# Substitutions in a minibinder against a Lokiarchaeota acyl-CoA thioesterase

The target is an acyl-CoA thioesterase from a Candidatus Lokiarchaeota archaeon.

Target sequence: MSDLKDNFVKRLLSVKDSIKVKVRFDDTDAMGVVHFKNYLIYLDDGFVAFMNQIENPVEIAVVKEGIVFPVKKIDIVYENFAKFGDYIIVNTQIKEVGKSSITFLHQMYRKSDNALLAKVECIRLIMNLQTKELLNAQKFLTKYV

Starting binder: MKLLKEVEKNGIKARIYEEDNGYLSVFIEPPDGSIYRERFPESNPEFSSRFKNLEDLADAFIKEFS

Folding the sequences together gives this model.
């Protein structure tokens, strides 16, 4: 039982997800350049998509189970900015599973020329919304295994 | 790293540093205790043309978390 769950978590470290997001008009300033804040939305989209890929949907956790994922820390390095009309490729993977946290890596590329836009490290906690109790990350990630 | 500007508004702290490698590093600390570091190359005209000064840059990041 525990060996199946341990192996599953180890395999998660090699899982990669990729999504394509369209830069919306509302994402941009008057010059058509994406505001810094909207890269946080794109990384959230990557997080949700990754959790769907491993069949542990964020929607079910939030809506049905009262589990939330507050940000503990985000580190972003921007190399280029996207503009209105761009598509952004958001790649997501897990870097590390802590006791009550998951560290995600996101890499964002402009689809038209593959230019690197941003590299992101995001540490999310796993928390019961009602009790504010931190939950064990391995148990959360393996709850359907 | 050299501290260039520090602004606090509405309980959100923003600190802007100049890195030795030509990047700016902006630390944002909202009231909930989370920590955000956002870094970008100072020499890229699209970054430098978007802000009139460092206070404007800090205010933009603080507004993001308001």
């Amino acid at each position: 039982m525990s060996d199946l769950k341990d192996n599953f978590v180890k395999r998660l470290l090699s899982v990669k997800d990729s999504i394509k997001v369209k830069v919306r008009f509302d994402d941009t300033d008057a010059m058509g350049v994406v505001h810094f804040k909207n890269y946080l939305i794109y990384l959230d989209d990557g997080f949700v998509a990754f959790m769907n890929q491993i069949e542990n949907p964020v929607e079910i956790a939030v809506v049905k189970e009262g589990i939330v994922f507050p940000v503990k820390k985000i580190d972003i390095v921007y190399e280029n900015f996207a503009k209105f009309g761009d598509y952004i490729i958001v790649n997501t993977q897990i870097k590390e599973v802590g006791k009550s946290s998951i560290t995600f890596l996101h890499q964002m590329y402009r689809k038209s020329d593959n230019a690197l836009l941003a590299k992101v490290e995001c540490i999310r906690l796993i928390m019961n919304l009602q009790t504010k109790e931190l939950l064990n990350a391995q148990k959360f990630l393996t709850k359907y295994v | 790293m050299k501290l260039l500007k520090e602004v606090e508004k509405n309980g959100i702290k923003a600190r802007i540093y100049e890195e030795d490698n030509g990047y700016l590093s902006v630390f944002i600390e909202p009231p909930d205790g989370s920590i955000y570091r956002e870094r970008f190359p100072e020499s890229n005209p699209e970054f430098s043309s978007r802000f009139k000064n460092l206070e404007d840059l800090a205010d933009a990041f603080i507004k993001e978390f308001s």

All structures and outcomes here are computed from models of the binding interface, not measured.

## F65Y

The F65Y candidate is predicted to bind about as well as the parent sequence. In the binder's second helix, either ring rests against target L40, and the added hydroxyl finds no partner on the target. The substitution is set aside.

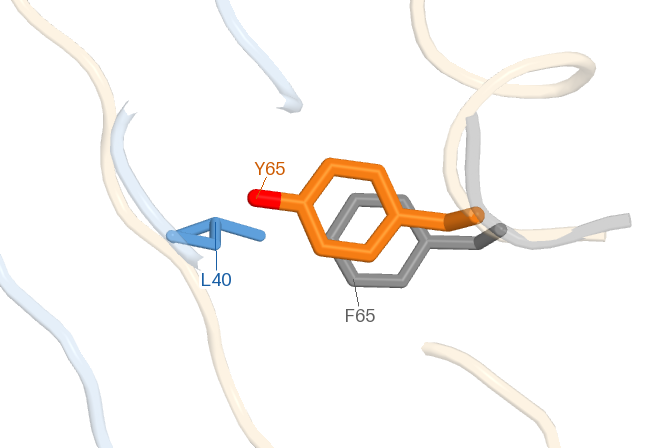
F65Y beside target L40, with the old side chain gray, the new one orange and target residues blue. In every panel, a dashed line is a polar contact in that particular model; the text goes by what most predictions agree on, which may be fewer bonds.

## R37M/F40S

R37M/F40S greatly impairs predicted binding. In the parent sequence, these fourth-strand residues provide a salt bridge from R37 to target D75 and packing of F40 against target F36 and Y78. Methionine lacks the charge and serine the ring, so either loss could matter. The candidate cannot be placed reliably on the target and is dropped.

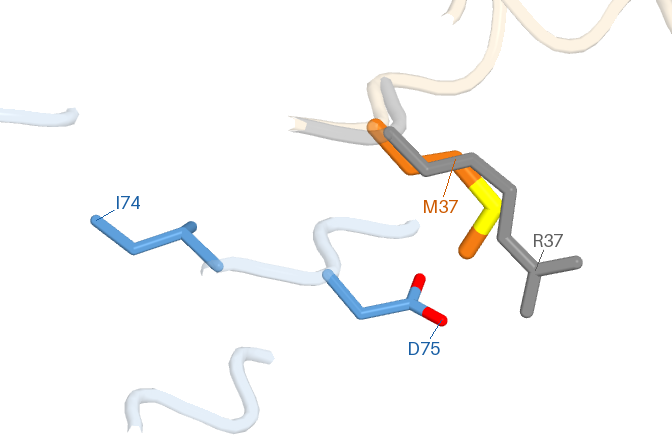
R37M near target I74 and D75, with the variant laid onto the earlier design's pose.

## E38H

Introduced into the parent sequence, E38H gives a large boost to modelled binding. Like glutamate, histidine at this fourth-strand position lies against target Y78 and hydrogen-bonds to it. A largely neutral ring may suit this aromatic neighborhood better than a carboxylate. Elsewhere, binder N44 gains a hydrogen bond to the Y78 backbone, while binder E46 loses its salt bridge to target K83. E38H is carried forward.

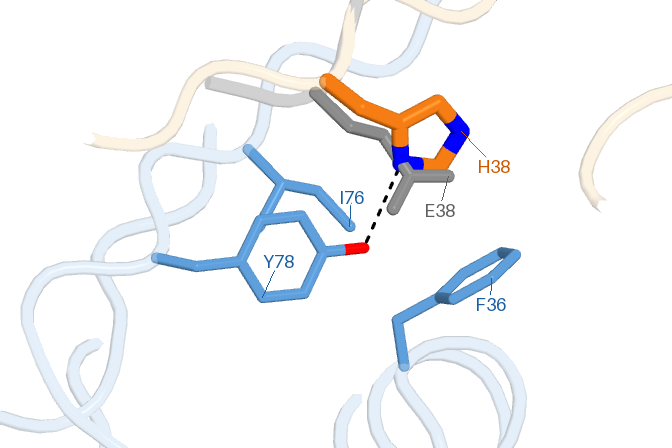
E38H with target F36, I76 and Y78.

## Y23W/Y36I

In a word, the prediction for Y23W/Y36I is worse. On the third strand, tryptophan touches target V77 but gives up tyrosine's hydrogen bond to target E79. On the fourth, the smaller isoleucine keeps target I74 but loses V71. Either change could be responsible, and the pair is discarded.

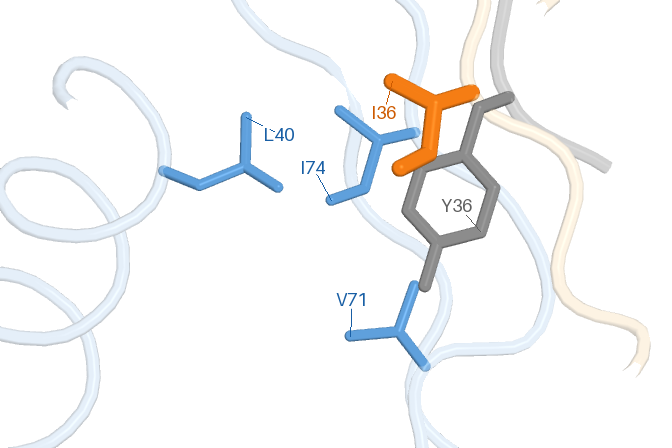
Y36I with target L40, V71 and I74.

## F40W/P41T

The F40W/P41T candidate is a weaker predicted binder than the parent sequence. At the end of the fourth strand, tryptophan meets target Y78 as phenylalanine does, while threonine loses proline's faint contact with it. Binder Y23 also loses its hydrogen bond to target E79. Extra bulk or a looser backbone may shift this region, and neither substitution is kept.

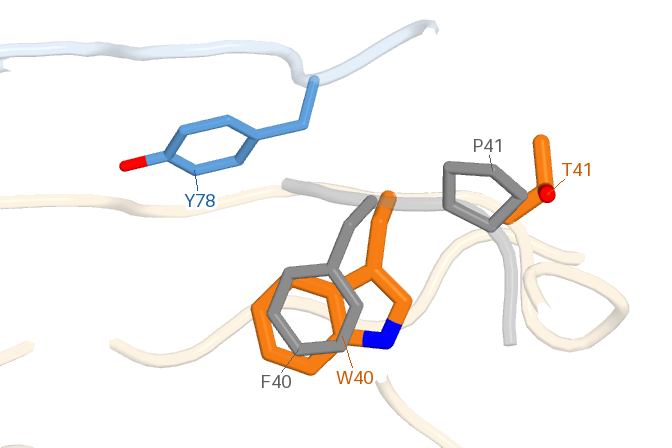
F40W and P41T beside target Y78.

## A60H/F65Y

A60H/F65Y improves computed binding. Both positions lie in the second helix. Histidine brushes target H35 and F36, whereas alanine grazes only F36. F65 has no stable contact in the current parent sequence, but Y65 settles against target K37 and L40.

The larger side chains plausibly cover more of the target helix. Since F65Y alone was neutral in an earlier background, the gain may depend on H60 or on that changed context. Both are carried forward.

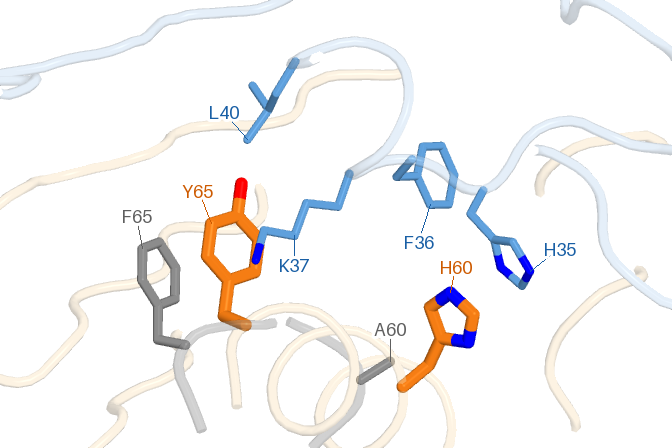
A60H and F65Y with target H35, F36, K37 and L40.

## N44S/F61H

Placed in the parent sequence, N44S/F61H weakens predicted binding. Loop position 44 trades a marginal contact with target E79 for one with F81. In the second helix, H61 still meets target F36, but a smaller, polar ring is probably a poorer partner than phenylalanine. The effects cannot be separated, and the pair is dropped.

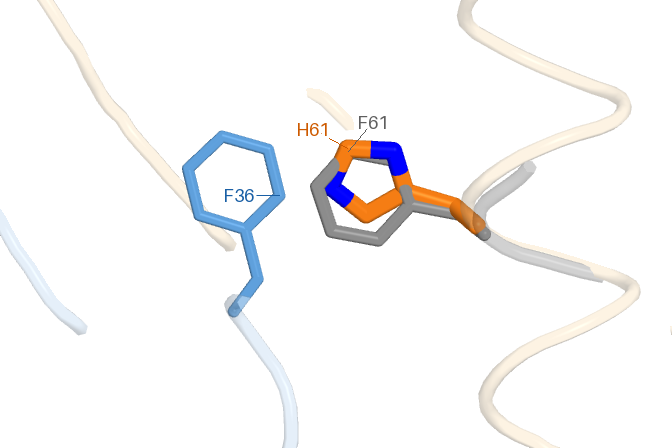
F61H against target F36.

## E18D/Y36I

The modelled verdict on E18D/Y36I is better. Position 18, on the second strand, has no lasting target contact with either acid. Isoleucine at 36 retains target I74 and gives up L40 and V71, while binder F40 gains target F81 and binder E64 hydrogen-bonds to the backbone of target F36.

Isoleucine favors strands and may help the binder reseat, although the same substitution fared worse alongside Y23W. Both changes are retained, with neither individually credited.

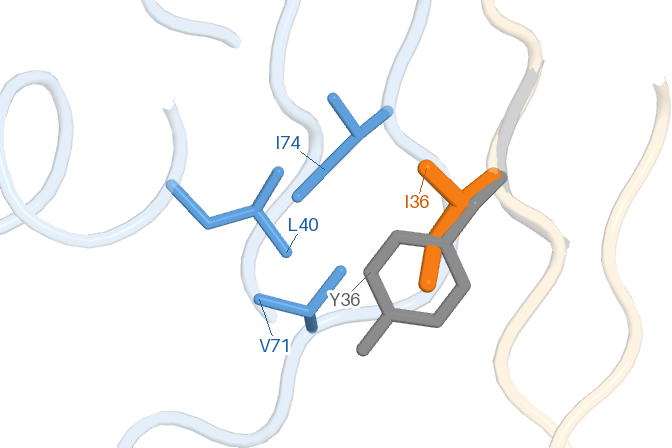
Y36I with target L40, V71 and I74.

## A14V/R39S

The A14V/R39S candidate is expected to bind more strongly than the parent sequence. Position 14, on the second strand, stays clear of the target. On the fourth strand, serine preserves arginine's backbone hydrogen bonds to target I76 and Y78 and its contact with V77, so the long charged side chain appears dispensable. Valine may stabilize the binder's sheet, but the contacts do not explain the gain. Both are carried forward.

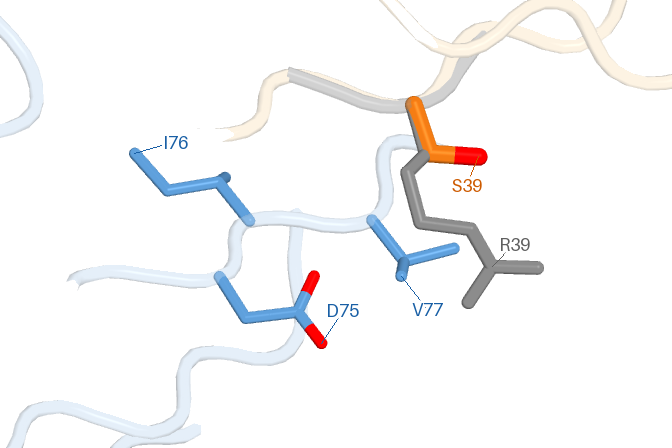
R39S with target D75, I76 and V77.

## E46N/E64N

E46N/E64N impairs modelled binding. In the first helix, E46 now lies against target F81 and again forms a salt bridge with K83, whereas asparagine only skims the surface. In the second helix, E64 hydrogen-bonds to target H35 and the backbone of F36 and K37, and asparagine loses these bonds. The shorter, neutral side chains probably lack the necessary reach or charge, and they are not kept.

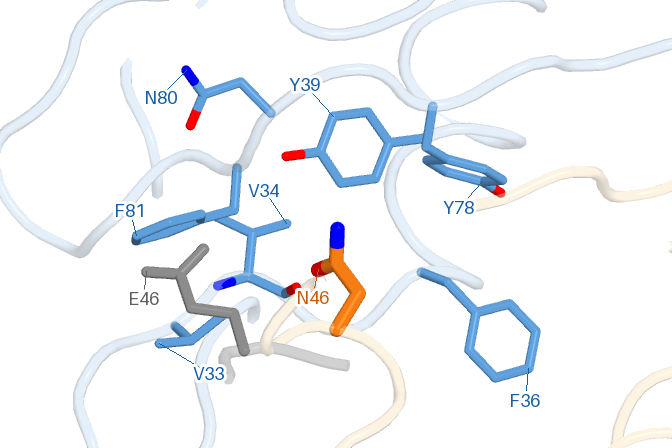
E46N near target V33, F36, Y78 and F81, with the old binder laid onto the new pose.

## I35V/E46L

Swapped into the parent sequence, I35V/E46L lowers predicted binding. Valine preserves the fourth strand's backbone hydrogen bonds to target K72 and I74. Leucine touches target K83 but cannot pair with its charge, and it loses F81. Position 46 is therefore the likelier cause, though it is not isolated. The candidate is discarded.

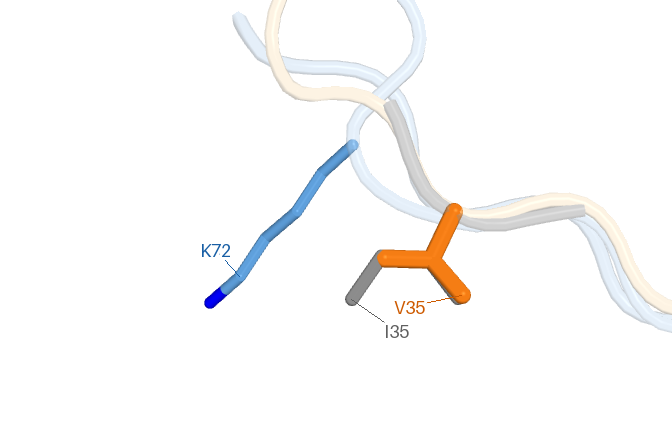
I35V beside target K72.

## R50W/E64Y

In short, R50W/E64Y is computed to be worse. Tryptophan in the first helix contacts target H35, F36 and F81 but forfeits arginine's salt bridge to D29. Tyrosine at 64 lies along target F36, K37 and L40 without glutamate's hydrogen bonds. Aromatic packing apparently fails to repay the lost polar interactions, and the pair is dropped.

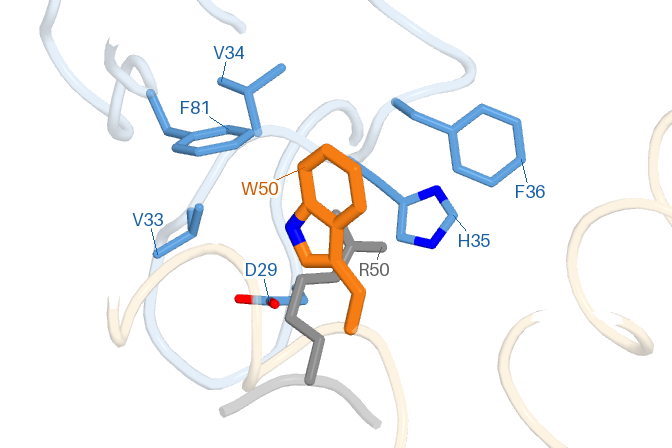
R50W near target D29, H35, F36 and F81, with the old binder laid onto the new pose.

## E46Y/F47M

The E46Y/F47M candidate differs little from the parent sequence in predicted binding. In the first helix, tyrosine gives up the salt bridge to target K83 but hydrogen-bonds to D29 and lies against M31, V33 and F81. Methionine keeps phenylalanine's contact with target F81. Gains and losses seem to balance, and the parent sequence stands.

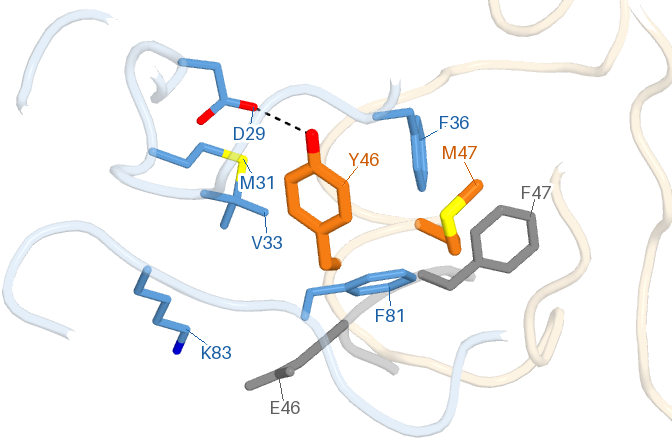
E46Y and F47M with target D29, M31, V33, F36, F81 and K83.

## R37Y/E46D

R37Y/E46D severely impairs computed binding. Tyrosine keeps the backbone hydrogen bonds to target I74 and I76 but cannot form arginine's salt bridge with D75. The shorter aspartate at 46 still pairs with target K83 but loses F81. Both candidates lacking R37 fare far worse, which suggests that its charge matters, although each has a second substitution. This pair is also dropped.

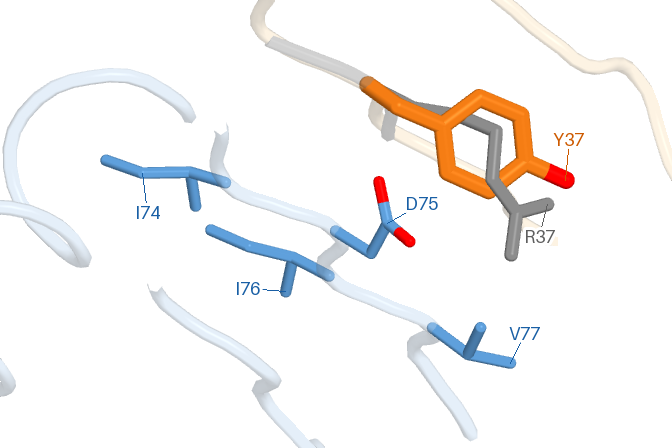
R37Y with target I74, D75, I76 and V77.

## F61L/E64Q

Applied to the parent sequence, F61L/E64Q reduces expected binding. Leucine loses phenylalanine's contact with target F36. Glutamine still touches target K37 but, despite matching glutamate in length, loses its hydrogen bonds. The second helix probably relies on the ring, the carboxylate or both, and neither change is kept.

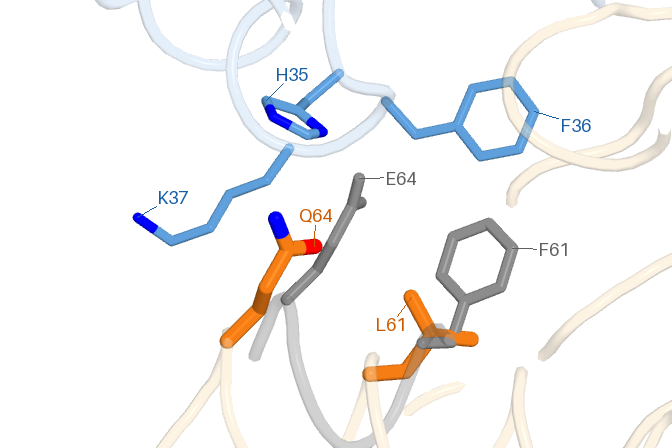
F61L and E64Q with target H35, F36 and K37.

## F47M

The prediction for F47M is, in a word, worse. Methionine keeps target F81 and adds F36, yet binder P41 loses target Y78, R50 loses target F36, and N44 loses its hydrogen bond to the backbone of target E79. A rigid ring may hold these neighbors in place better than a flexible chain. The result also suggests that E46Y offset this cost earlier. F47 stays.

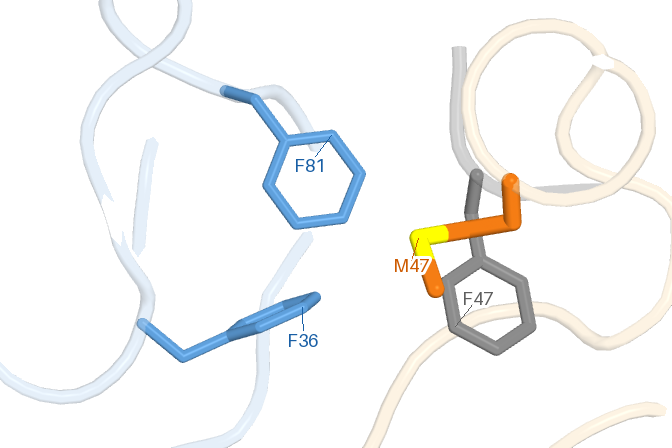
F47M with target F36 and F81.

## Y23W/H38F

The Y23W/H38F candidate is a far weaker predicted binder than the parent sequence. Tryptophan touches target V77 and E79 without tyrosine's hydrogen bond to E79. Phenylalanine retains target F36 and Y78 and adds I76, but cannot hydrogen-bond to Y78 as histidine does. These sites appear to need well-placed polar groups more than hydrophobic bulk, though their shares of the loss are unknown. The pair is discarded.

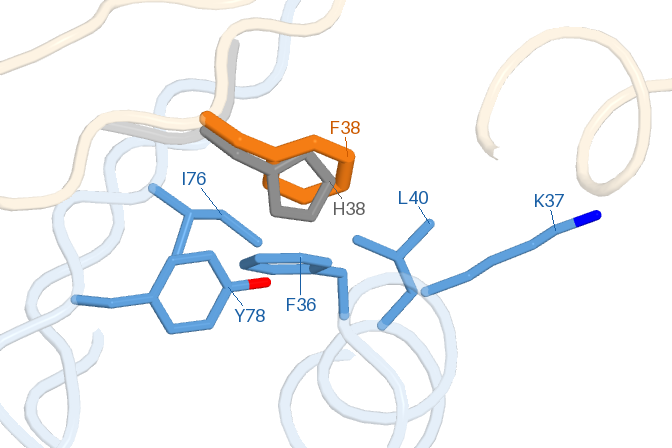
H38F with target F36, K37, L40, I76 and Y78.

## I35M/Y65Q

I35M/Y65Q weakens modelled binding. Methionine maintains the backbone hydrogen bonds to target K72 and I74, while glutamine loses tyrosine's contact with target K37. Removing that ring may be the cause, as may the loss of a strand-favoring branched residue at 35. Neither substitution is retained.

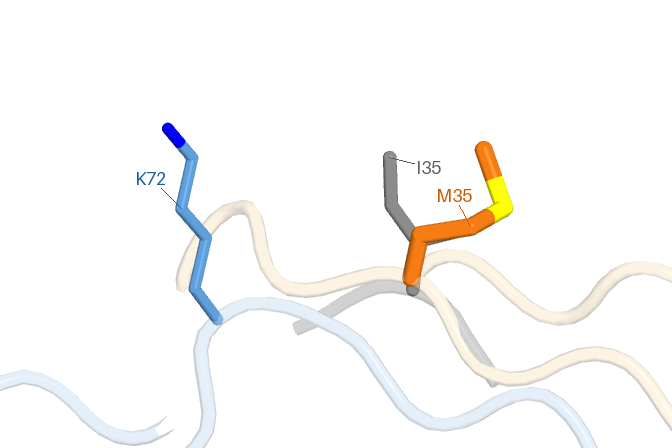
I35M beside target K72.

## E46Q

Introduced alone, E46Q impairs predicted binding. Glutamine loses the salt bridge to target K83 and the firm contact with F81, and only grazes the surrounding surface. Because the side chains are similar in size, the missing charge is the likely cause, with no replacement contacts like those made by tyrosine. E46 stays.

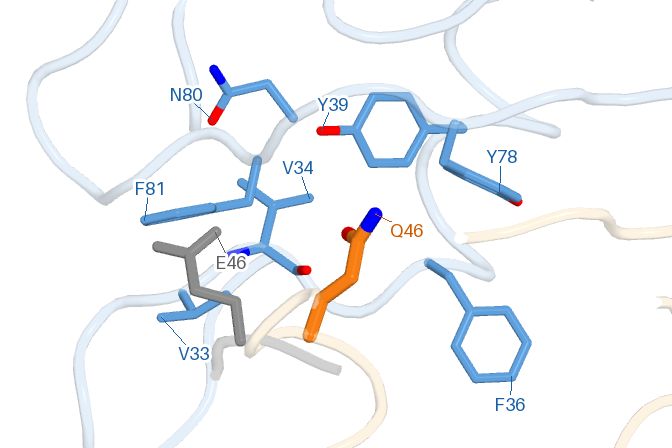
E46Q near target V33, F36, Y78 and F81, with the old binder laid onto the new pose.

## The final design

The best design carries A14V/E18D/Y36I/E38H/R39S/A60H/F65Y. It is predicted to bind far better than the starting binder, and its interface is modelled with confidence.

Final binder: MKLLKEVEKNGIKVRIYDEDNGYLSVFIEPPDGSIIRHSFPESNPEFSSRFKNLEDLADHFIKEYS

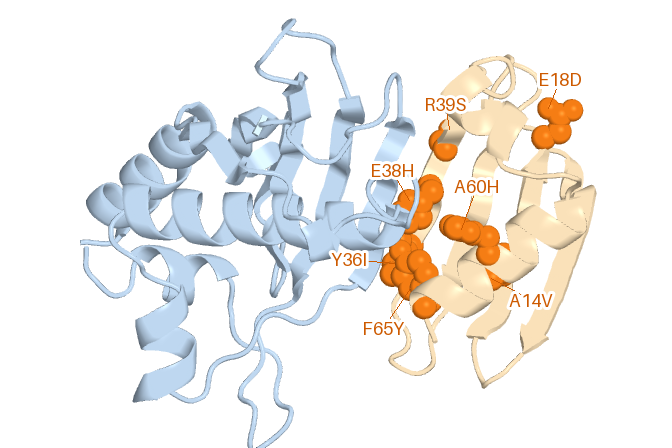
The final complex, with the target pale blue, the binder pale orange and side chains that differ from the start as orange spheres.

## What the target wants from a binder

The predictions favor a binder strand, positions 35 to 39, whose backbone pairs with target K72, I74, I76 and Y78. Along it, they favor arginine at 37 opposite target D75 and histidine at 38, which offers target Y78 both a ring and a hydrogen bond. Isoleucine suits 35 and can serve at 36, and serine suffices at 39.

Around target F36, Y78 and F81, the models prefer phenylalanines at binder positions 40, 47 and 61, with H60 and Y65 along the target helix. The favored polar anchors are binder Y23 with target E79, E46 with target K83, R50 with target D29, and E64 with target H35 and the adjoining backbone.

The predictions chiefly caution against exchanging these salt bridges and hydrogen bonds for bulk or neutral amides, and against replacing the phenylalanines. Tyrosine at 46, which finds a new polar partner, appears to be a tolerated exception. Most of these preferences come from paired substitutions, and the clearest single-position evidence supports H38, E46 and F47.